# Fitting a nanobody to a helix and strand of an archaeal Mrr-domain protein

This site posed a problem of mixed chemistry. A greasy helix face lay beside a strand and turn with exposed backbone groups, and charges of both signs bordered them. A binder had to cover the nonpolar surface while finding partners for any polar groups it buried.

The target was a type IV restriction endonuclease Mrr domain-containing protein from a Thermoprotei archaeon, possibly just one domain of it.

Target sequence: MRDPANVSCGSELEEARDAVRRLLEGEGFKVELGGAVKGESGHEYKFDVVAWKKGRRICLDFAGPEKGTLLLAMAKALDVRDSDFLLLVRHAPSKLVEMLKGCKSFKAIPYEKLSDLLENLKSYLRSG

Starting nanobody: QVQLVESGGGLVQAGGSLRLSCGASGTDFIIVLAGWYRQASGKQRELVASINLLGRTVYADSVKGRFTISRDNAKNTVYLQMNSLKPEDTAVYYCKALVFYRGQLGDYWGQGTQVTVSS

In silico complex, binder last:
């Protein structure tokens, strides 16, 4: 039986991804986990969640403080322009949040608890 | 402030070659993704070639085997070598780059350089 701490880390991301999928499906989106989207540059990008509704495409990635490739995530946001891009950042340090607020090509959603993420995401979906 | 300047365009006979350069002015920035796009008169702008930070390239089908994109990080310059040019390649060529500078990622376009291929 695995150490609960180790299972908890991987399980929490999978739980969050599944919860986001269910929320999007409940709002009428078709959802693909791990979907690939081609950018304007011709490069293909894999997202944690890709969702579609009536010509609206939303691409979502989860990021933690341990993810090492922030530049790649930001480049994805600028290269995939025909979509809303949401970067879901758990336990975001204040310096990272400050930097992400300066990006105008995507929206960063910082969160601590999954319930807060889902409420913020629902509000985003209904406002836009 | 980052500015992109294209050079190397001009008039060339079919079958000839040109090398376009896109220089980024300024210091302390990283070109994360760069590409060449072209727009022929009366047509939509289209991707020609792109290159990312890791050196991976993408080419439009119409130019594969004839055009080569490259980058020189020391000079902050992106190049497009265009060989076996055809009249269909006639267009204004634009450099576009996604640049990380002072904690900000932005995209920038050059002013364009005319390439004209005569038969």
């Amino acid at each position: 039986m695995r150490d609960p701490a180790n299972v908890s880390c991987g399980s929490e991301l999978e739980e969050a991804r599944d919860a986001v999928r269910r929320l999007l499906e409940g709002e009428g989106f078709k959802v693909e986990l791990g979907g690939a989207v081609k950018g304007e540059s011709g490069h293909e990008y894999k997202f944690d969640v890709v969702a579609w509704k009536k010509g609206r495409r939303i691409c979502l990635d989860f990021a933690g403080p341990e993810k090492g490739t922030l530049l790649l995530a930001m480049a994805k946001a600028l290269d995939v322009r025909d979509s809303d891009f949401l970067l879901l950042v758990r336990h975001a340090p204040s310096k990272l949040v400050e930097m992400l607020k300066g990006c105008k090509s995507f929206k960063a959603i910082p969160y601590e608890k999954l319930s807060d993420l889902l409420e913020n995401l629902k509000s985003y979906l209904r406002s836009g | 402030q980052v500015q992109l300047v294209e050079s190397g365009g001009g008039l060339v006979q079919a079958g000839g070659s040109l090398r376009l350069s896109c220089g980024a002015s300024g210091t302390d920035f990283i070109i994360v993704l760069a590409g060449w796009y072209r727009q022929a008169s009366g047509k939509q702008r289209e991707l020609v070639a792109s290159i990312n930070l890791l050196g991976r390239t993408v080419y439009a089908d119409s130019v594969k085997g004839r055009f080569t994109i490259s980058r020189d990080n020391a000079k902050n310059t992106v190049y497009l070598q265009m060989n076996s040019l055809k009249p269909e390649d006639t267009a204004v060529y634009y450099c576009k780059a996604l640049v990380f500078y002072r904690g900000q990622l932005g995209d920038y376009w050059g002013q364009g350089t005319q390439v004209t291929v005569s038969s």

All structures and effects described here came from computation, not experiment. Residues are numbered sequentially along each chain, without an antibody numbering scheme. Replacements are always in the binder, and their contact partners are in the target. Each variant was built on the baseline, the best design up to that point.

## The His43 strand and the charged rim

The first variant combined N52H in CDR2 with K96Y in CDR3. Binder Asn52 had packed on target His43, while Lys96 had formed a salt bridge with Glu40, close to the like-charged Arg81. Predicted affinity was lower, and no reliable binding pose emerged. Lost charge pairing or the bulk of two rings could have been responsible.

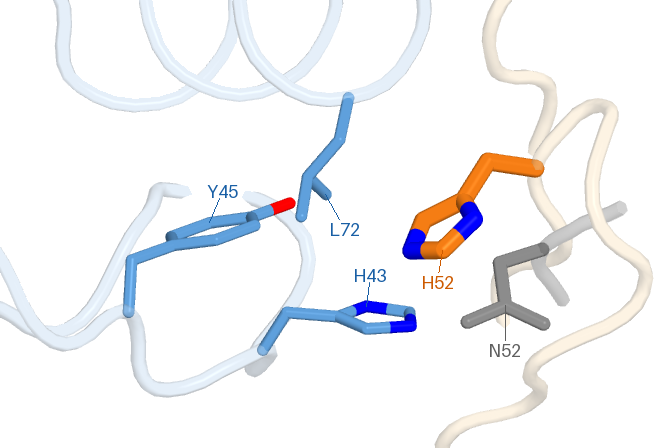
N52H near target His43, Tyr45 and Leu72, with the old side chain gray, the new one orange and target residues blue. Each close-up shows one of several predicted models, with close polar atoms joined by dashes; the text counts only contacts that most of the models share.

N52A and K96R changed the same two contacts, with His43 and Glu40. This time predicted affinity was higher, and the pair entered the baseline. Arg96 formed a salt bridge with target Asp79 and a hydrogen bond to the Leu78 backbone, though it remained near Arg81. Ala52 only grazed His43, on which binder Arg56 now packed. Arginine's reach and several hydrogen-bond donors plausibly helped, but the alanine may have contributed too.

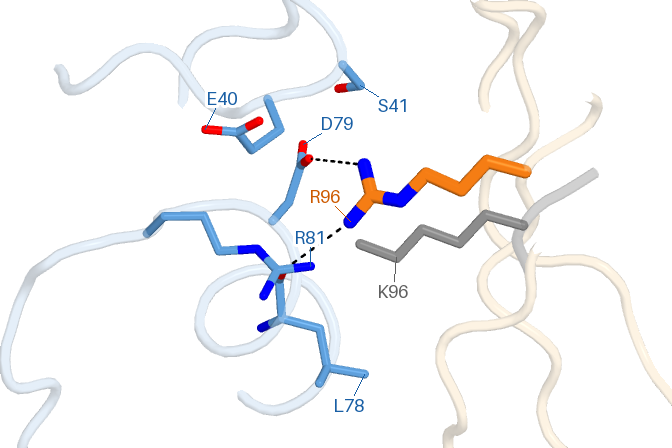
K96R among target Glu40, Ser41, Leu78, Asp79 and Arg81.

R56E reversed the charge of that CDR2 residue on His43, while G106R replaced a CDR3 glycine that brushed Leu78. The variant had lower predicted affinity. Both new residues kept the old contacts, which therefore did not explain the loss. Repulsion between Glu56 and target Glu44 was one possibility.

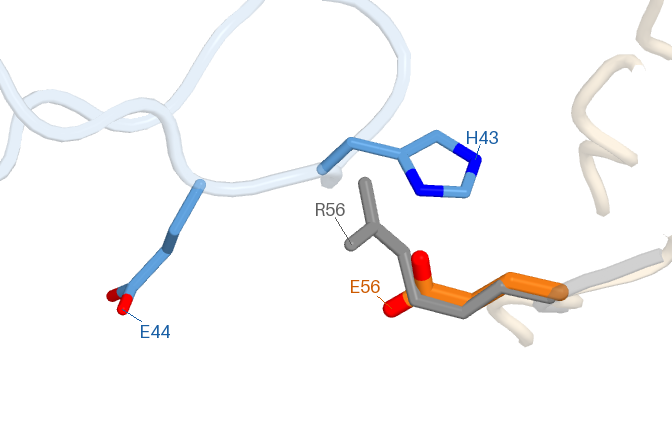
R56E beside target His43 and Glu44.

## The helix face and the Ser41 turn

Next came V58P and L105S. In CDR2, Val58 had packed on target Gly42 and His43; in CDR3, Leu105 had covered Leu71, Met74, Ala75 and Leu78. Predicted affinity was far lower, and the binder could not be placed with confidence. Serine probably left the nonpolar helix face poorly covered, and proline may have distorted the binder's backbone.

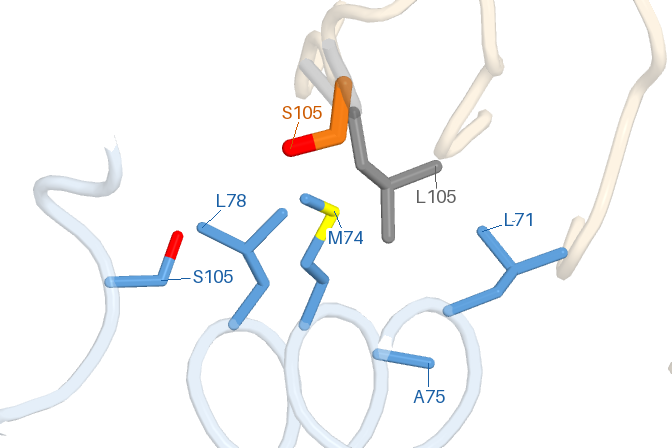
L105S laid onto the earlier design's pose, facing target Leu71, Met74, Ala75 and Leu78.

V58H altered the same contact with Gly42 and His43, together with Q104Y at a CDR3 residue that skimmed target Gly102. The result was lower predicted affinity. His58 kept Gly42 but lost His43, and Tyr104 found no lasting partner, suggesting that neither ring fitted usefully.

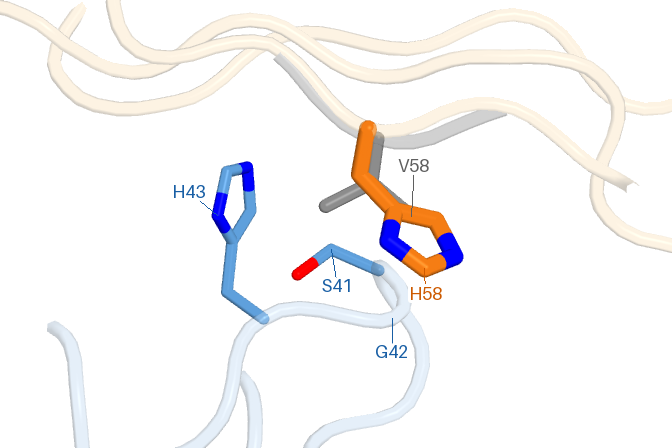
V58H near target Ser41, Gly42 and His43.

S50T and L105V were both conservative replacements. Ser50, in CDR2, had hydrogen-bonded to target His43 and the Ser41 backbone, while Leu105 had spanned the helix face. Predicted affinity came out much lower. Thr50 preserved the serine's contacts, but Val105 lost Leu71 and Ala75, and binder Arg96 lost its bond to the Leu78 backbone. Valine's shorter reach seemed the likelier cause.

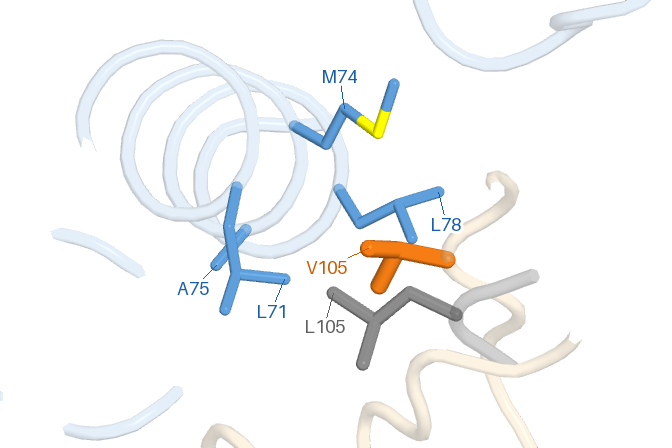
L105V against target Leu71, Met74, Ala75 and Leu78.

L33Y, in CDR1, replaced a leucine packed on target Ser41, His43 and Asp79, and S50D replaced the serine bonded to Ser41 and His43. With both, predicted affinity was far lower and the pose was uncertain. Tyrosine may have crowded the turn, while aspartate would have brought a hard-to-bury charge and no side-chain hydrogen-bond donor.

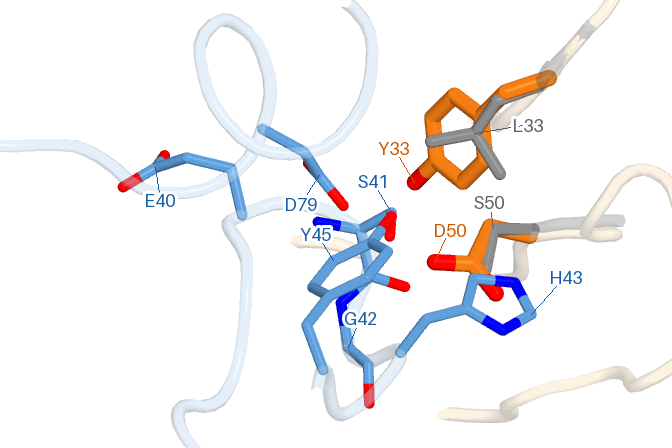
L33Y and S50D laid onto the earlier design's pose, near target Ser41, Gly42, His43 and Asp79.

L105F changed the leucine on the helix face, and D107H changed a CDR3 aspartate that formed a salt bridge with target Arg81. Much lower predicted affinity followed, without a dependable pose. A rigid ring may have fitted the helix badly, although its effect could not be separated from that of the change at 107.

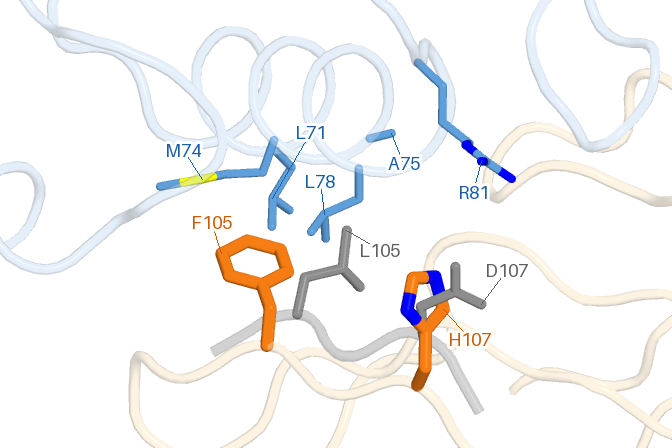
L105F and D107H beside target Leu71, Met74, Ala75, Leu78 and Arg81.

L33H and R56Q replaced two binder residues that both packed on target His43, with Leu33 also reaching Ser41 and Asp79. Predicted affinity was again far lower, and no convincing complex formed. Histidine may have been a poor substitute for leucine's nonpolar packing, and the lost arginine may have mattered as well.

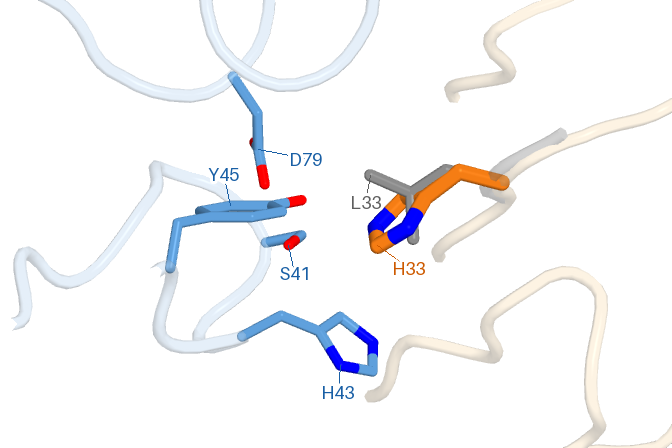
L33H laid onto the earlier design's pose, among target Ser41, His43, Tyr45 and Asp79.

## Around Asp79 and Arg81

T57S trimmed a CDR2 residue that lightly touched target His43, while R96L replaced the arginine bonded to Asp79 and the Leu78 backbone. This pair had much lower predicted affinity and no settled pose. Leucine could make neither polar interaction, so R96L was the stronger suspect.

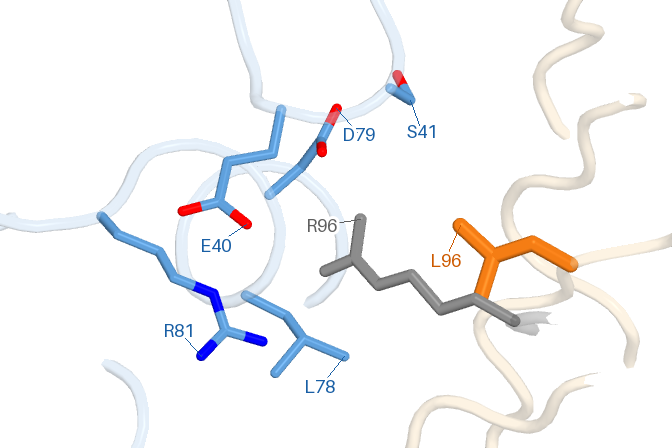
R96L among target Glu40, Ser41, Leu78, Asp79 and Arg81.

S50H changed the hydrogen-bonding partner of target Ser41 and His43, and D107I changed the partner of Arg81. The model gave far lower predicted affinity and could not position the binder reliably. Histidine may have been too large for the serine's place against the turn, though the role of Ile107 remained unresolved.

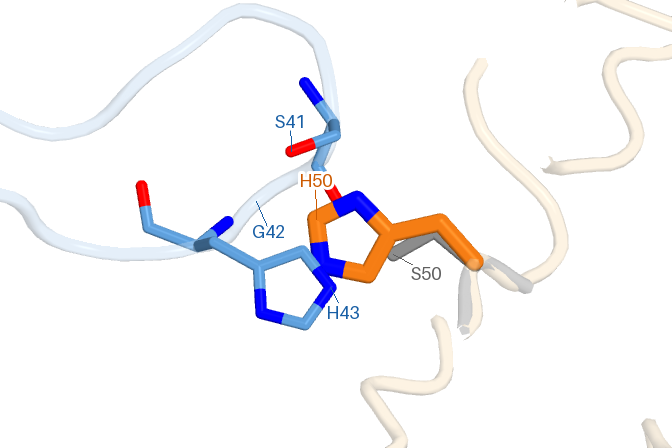
S50H laid onto the earlier design's pose, beside target Ser41, Gly42 and His43.

L33Y returned, now with D107V, altering the packing on Ser41, His43 and Asp79 along with the bridge to Arg81. Predicted affinity was far lower, with no trustworthy pose. Every ring tried at binder position 33 had accompanied a large loss, which suggested limited room, although none was tested alone.

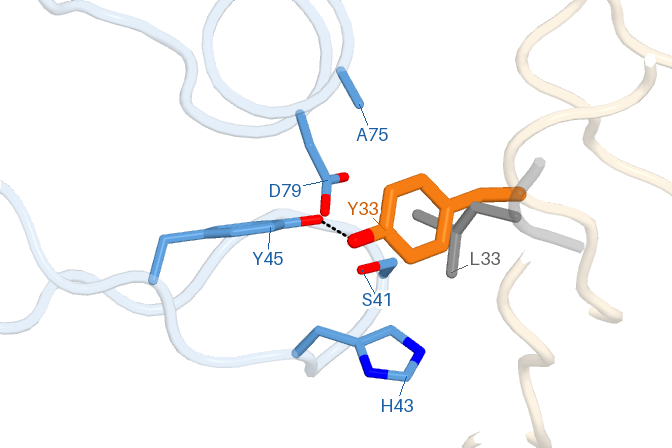
L33Y near target Ser41, His43, Tyr45, Ala75 and Asp79.

## The patch from Leu71 to Leu78

L98W and G103Y both lay in CDR3, where Leu98 had packed on target Ala75 and Leu78 and Gly103 had grazed Met74. The variant's predicted affinity was lower. Trp98 kept only Leu78, and Tyr103 reached target Met99. Binder Val32 moved from Leu71 to Met74 and Ala75, and Leu53 gained Leu71, but Arg96 lost its bonds to Leu78 and Asp79. The added bulk apparently shifted the binder at the expense of those polar contacts.

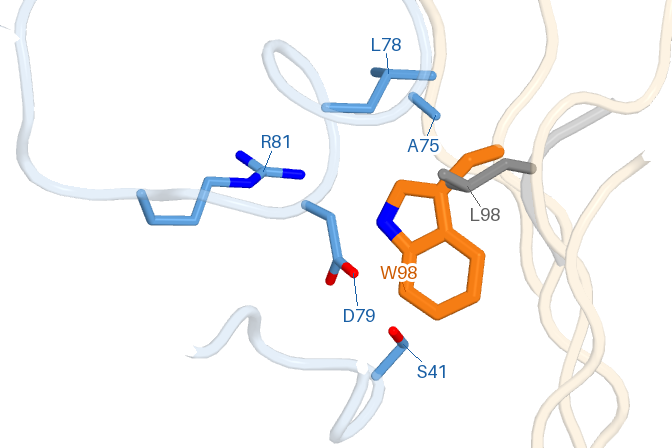
L98W near target Ser41, Ala75, Leu78, Asp79 and Arg81.

I30T changed a CDR1 residue with no stable target contact, and L105M changed the leucine covering Leu71, Met74, Ala75 and Leu78. Predicted affinity was higher, and both replacements were carried forward. Met105 kept all those partners, and binder Phe100 gained packing on Met74. Thr30 still had no stable contact, so methionine's flexible, unbranched chain was the likelier source of the gain, though not an isolated one.

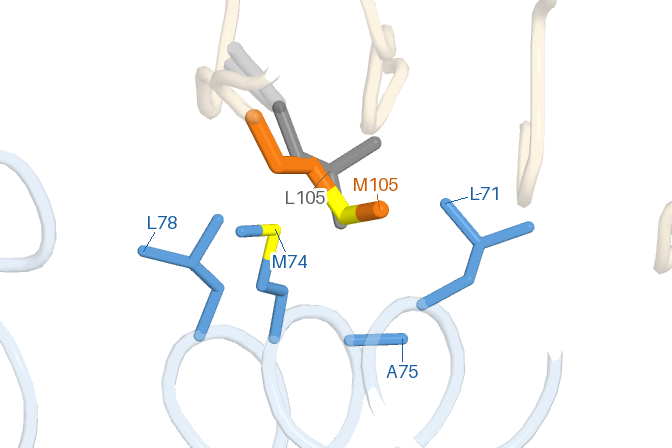
L105M against target Leu71, Met74, Ala75 and Leu78.

L98M and M105V then altered the leucine on Ala75 and Leu78 and the methionine lying across the helix. Relative to the new baseline, predicted affinity was lower. Met98 traded Ala75 for Asp79, and binder Arg96 switched its salt bridge from Asp79 to Glu40. Val105 again missed Leu71 and Ala75, strengthening the inference that this position needed length.

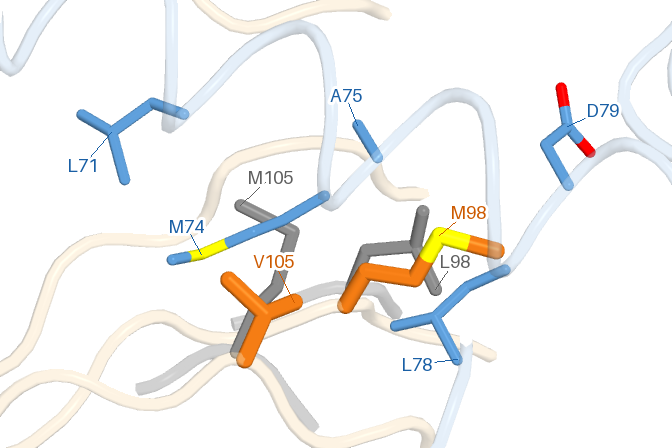
M105V and L98M beside target Leu71, Met74, Ala75, Leu78 and Asp79.

## The strand edge and the end of the helix

S50Q and R96N replaced the serine bonded to target Ser41 and His43 and the arginine bonded to Leu78 and Asp79. Predicted affinity was much lower, and the pose was unresolved. Polarity alone seemed insufficient: glutamine was probably too long for one place, and neutral asparagine too short for the other.

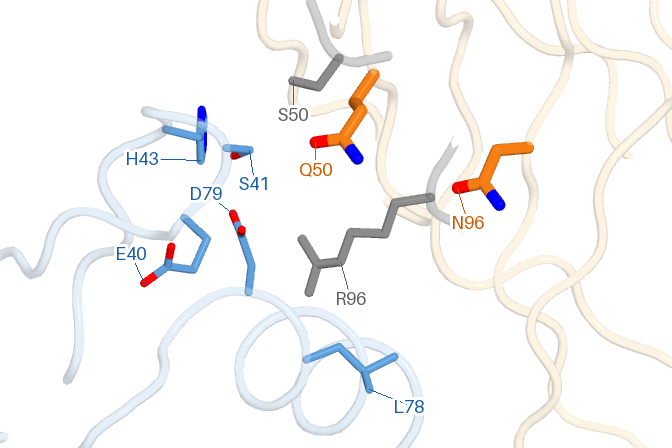
S50Q and R96N near target Glu40, Ser41, His43, Leu78 and Asp79.

V58N was paired with D107F. Val58 had packed on target Gly42 and His43, while Asp107 in this baseline only brushed Leu78. Higher predicted affinity made this the new baseline. Asn58 hydrogen-bonded to His43 and the Glu44 backbone and packed on Glu44, while Phe107 packed on Ser41 and Leu78. An amide suits an exposed strand edge and a ring can cover leucine, so either could have helped.

The surrounding contacts also shifted. Binder Thr30 gained Leu71, Val32 gained Ala75, and Leu33 exchanged Ser41 and Asp79 for His43. Framework Tyr37 lost a hydrogen bond to the Glu40 backbone.

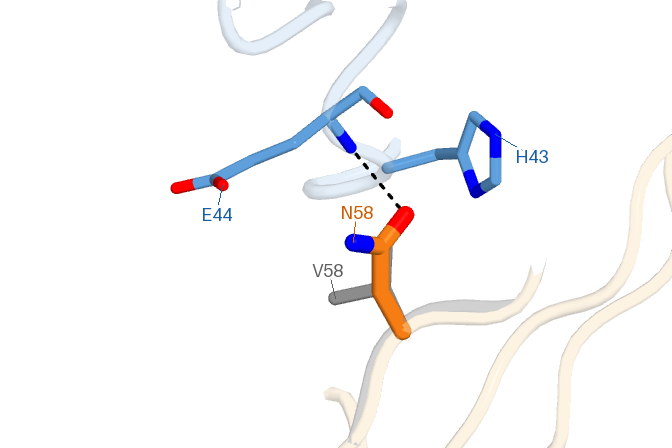
V58N beside target His43 and Glu44, with the old binder laid onto the new pose.

N58A and M105L replaced the amide bonded to His43 and Glu44 and the methionine on the helix face. Predicted affinity was far lower, and no credible pose remained. Leucine at 105 had supported a pose in earlier baselines, so the lost hydrogen bonds at 58 were the more likely cause, though both changes may have counted.

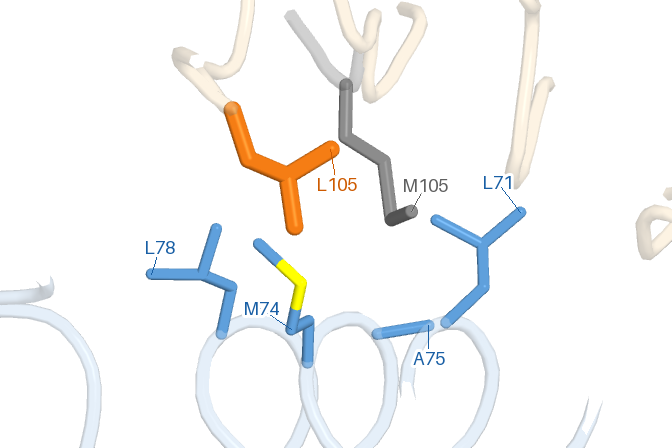
M105L facing target Leu71, Met74, Ala75 and Leu78.

## The assembled interface

The best design overall carried I30T, N52A, V58N, K96R, L105M and D107F. Its predicted affinity was far higher than that of the starting nanobody, and its interface was modelled with confidence.

Final nanobody: QVQLVESGGGLVQAGGSLRLSCGASGTDFTIVLAGWYRQASGKQRELVASIALLGRTNYADSVKGRFTISRDNAKNTVYLQMNSLKPEDTAVYYCRALVFYRGQMGFYWGQGTQVTVSS

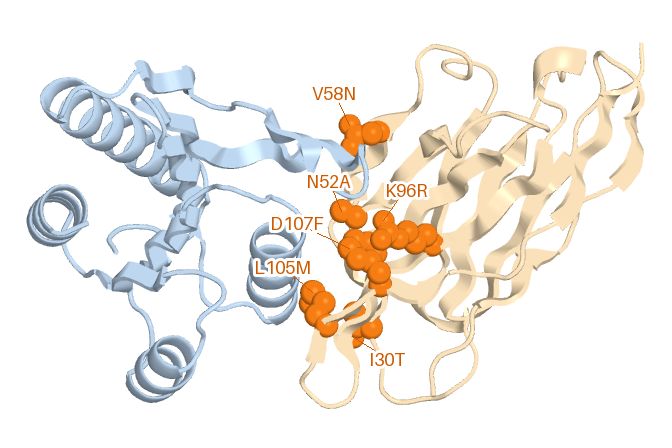
The whole final complex, with the target pale blue, the binder pale orange and side chains that differ from the start as orange spheres.

## What this target wanted from a binder

On the target helix, the predictions favored broad nonpolar coverage. Binder Met105 spanned Leu71, Met74, Ala75 and Leu78, supported by Leu98, Phe100 and Phe107 in CDR3, with Thr30, Val32 and Leu53 gathered around Leu71. Position 105 did best with a long, flexible hydrophobic chain.

Along the target strand, they favored compact hydrogen-bonding groups: serine at binder position 50 for His43, and asparagine at 58 for His43 and the Glu44 backbone. Arg56 and Tyr37 added backbone hydrogen bonds to Glu44 and Ser41, and Leu33 packed on His43. A long positive side chain was preferred at 96, although Arg96 was not among the final model's main contacts.

The predictions argued against short side chains or phenylalanine at 105, rings at 33, tryptophan at 98, anything larger than serine at 50, and removing the positive charge at 56 or 96. Because replacements always came in pairs, these preferences remained inferences, best supported where different pairings agreed.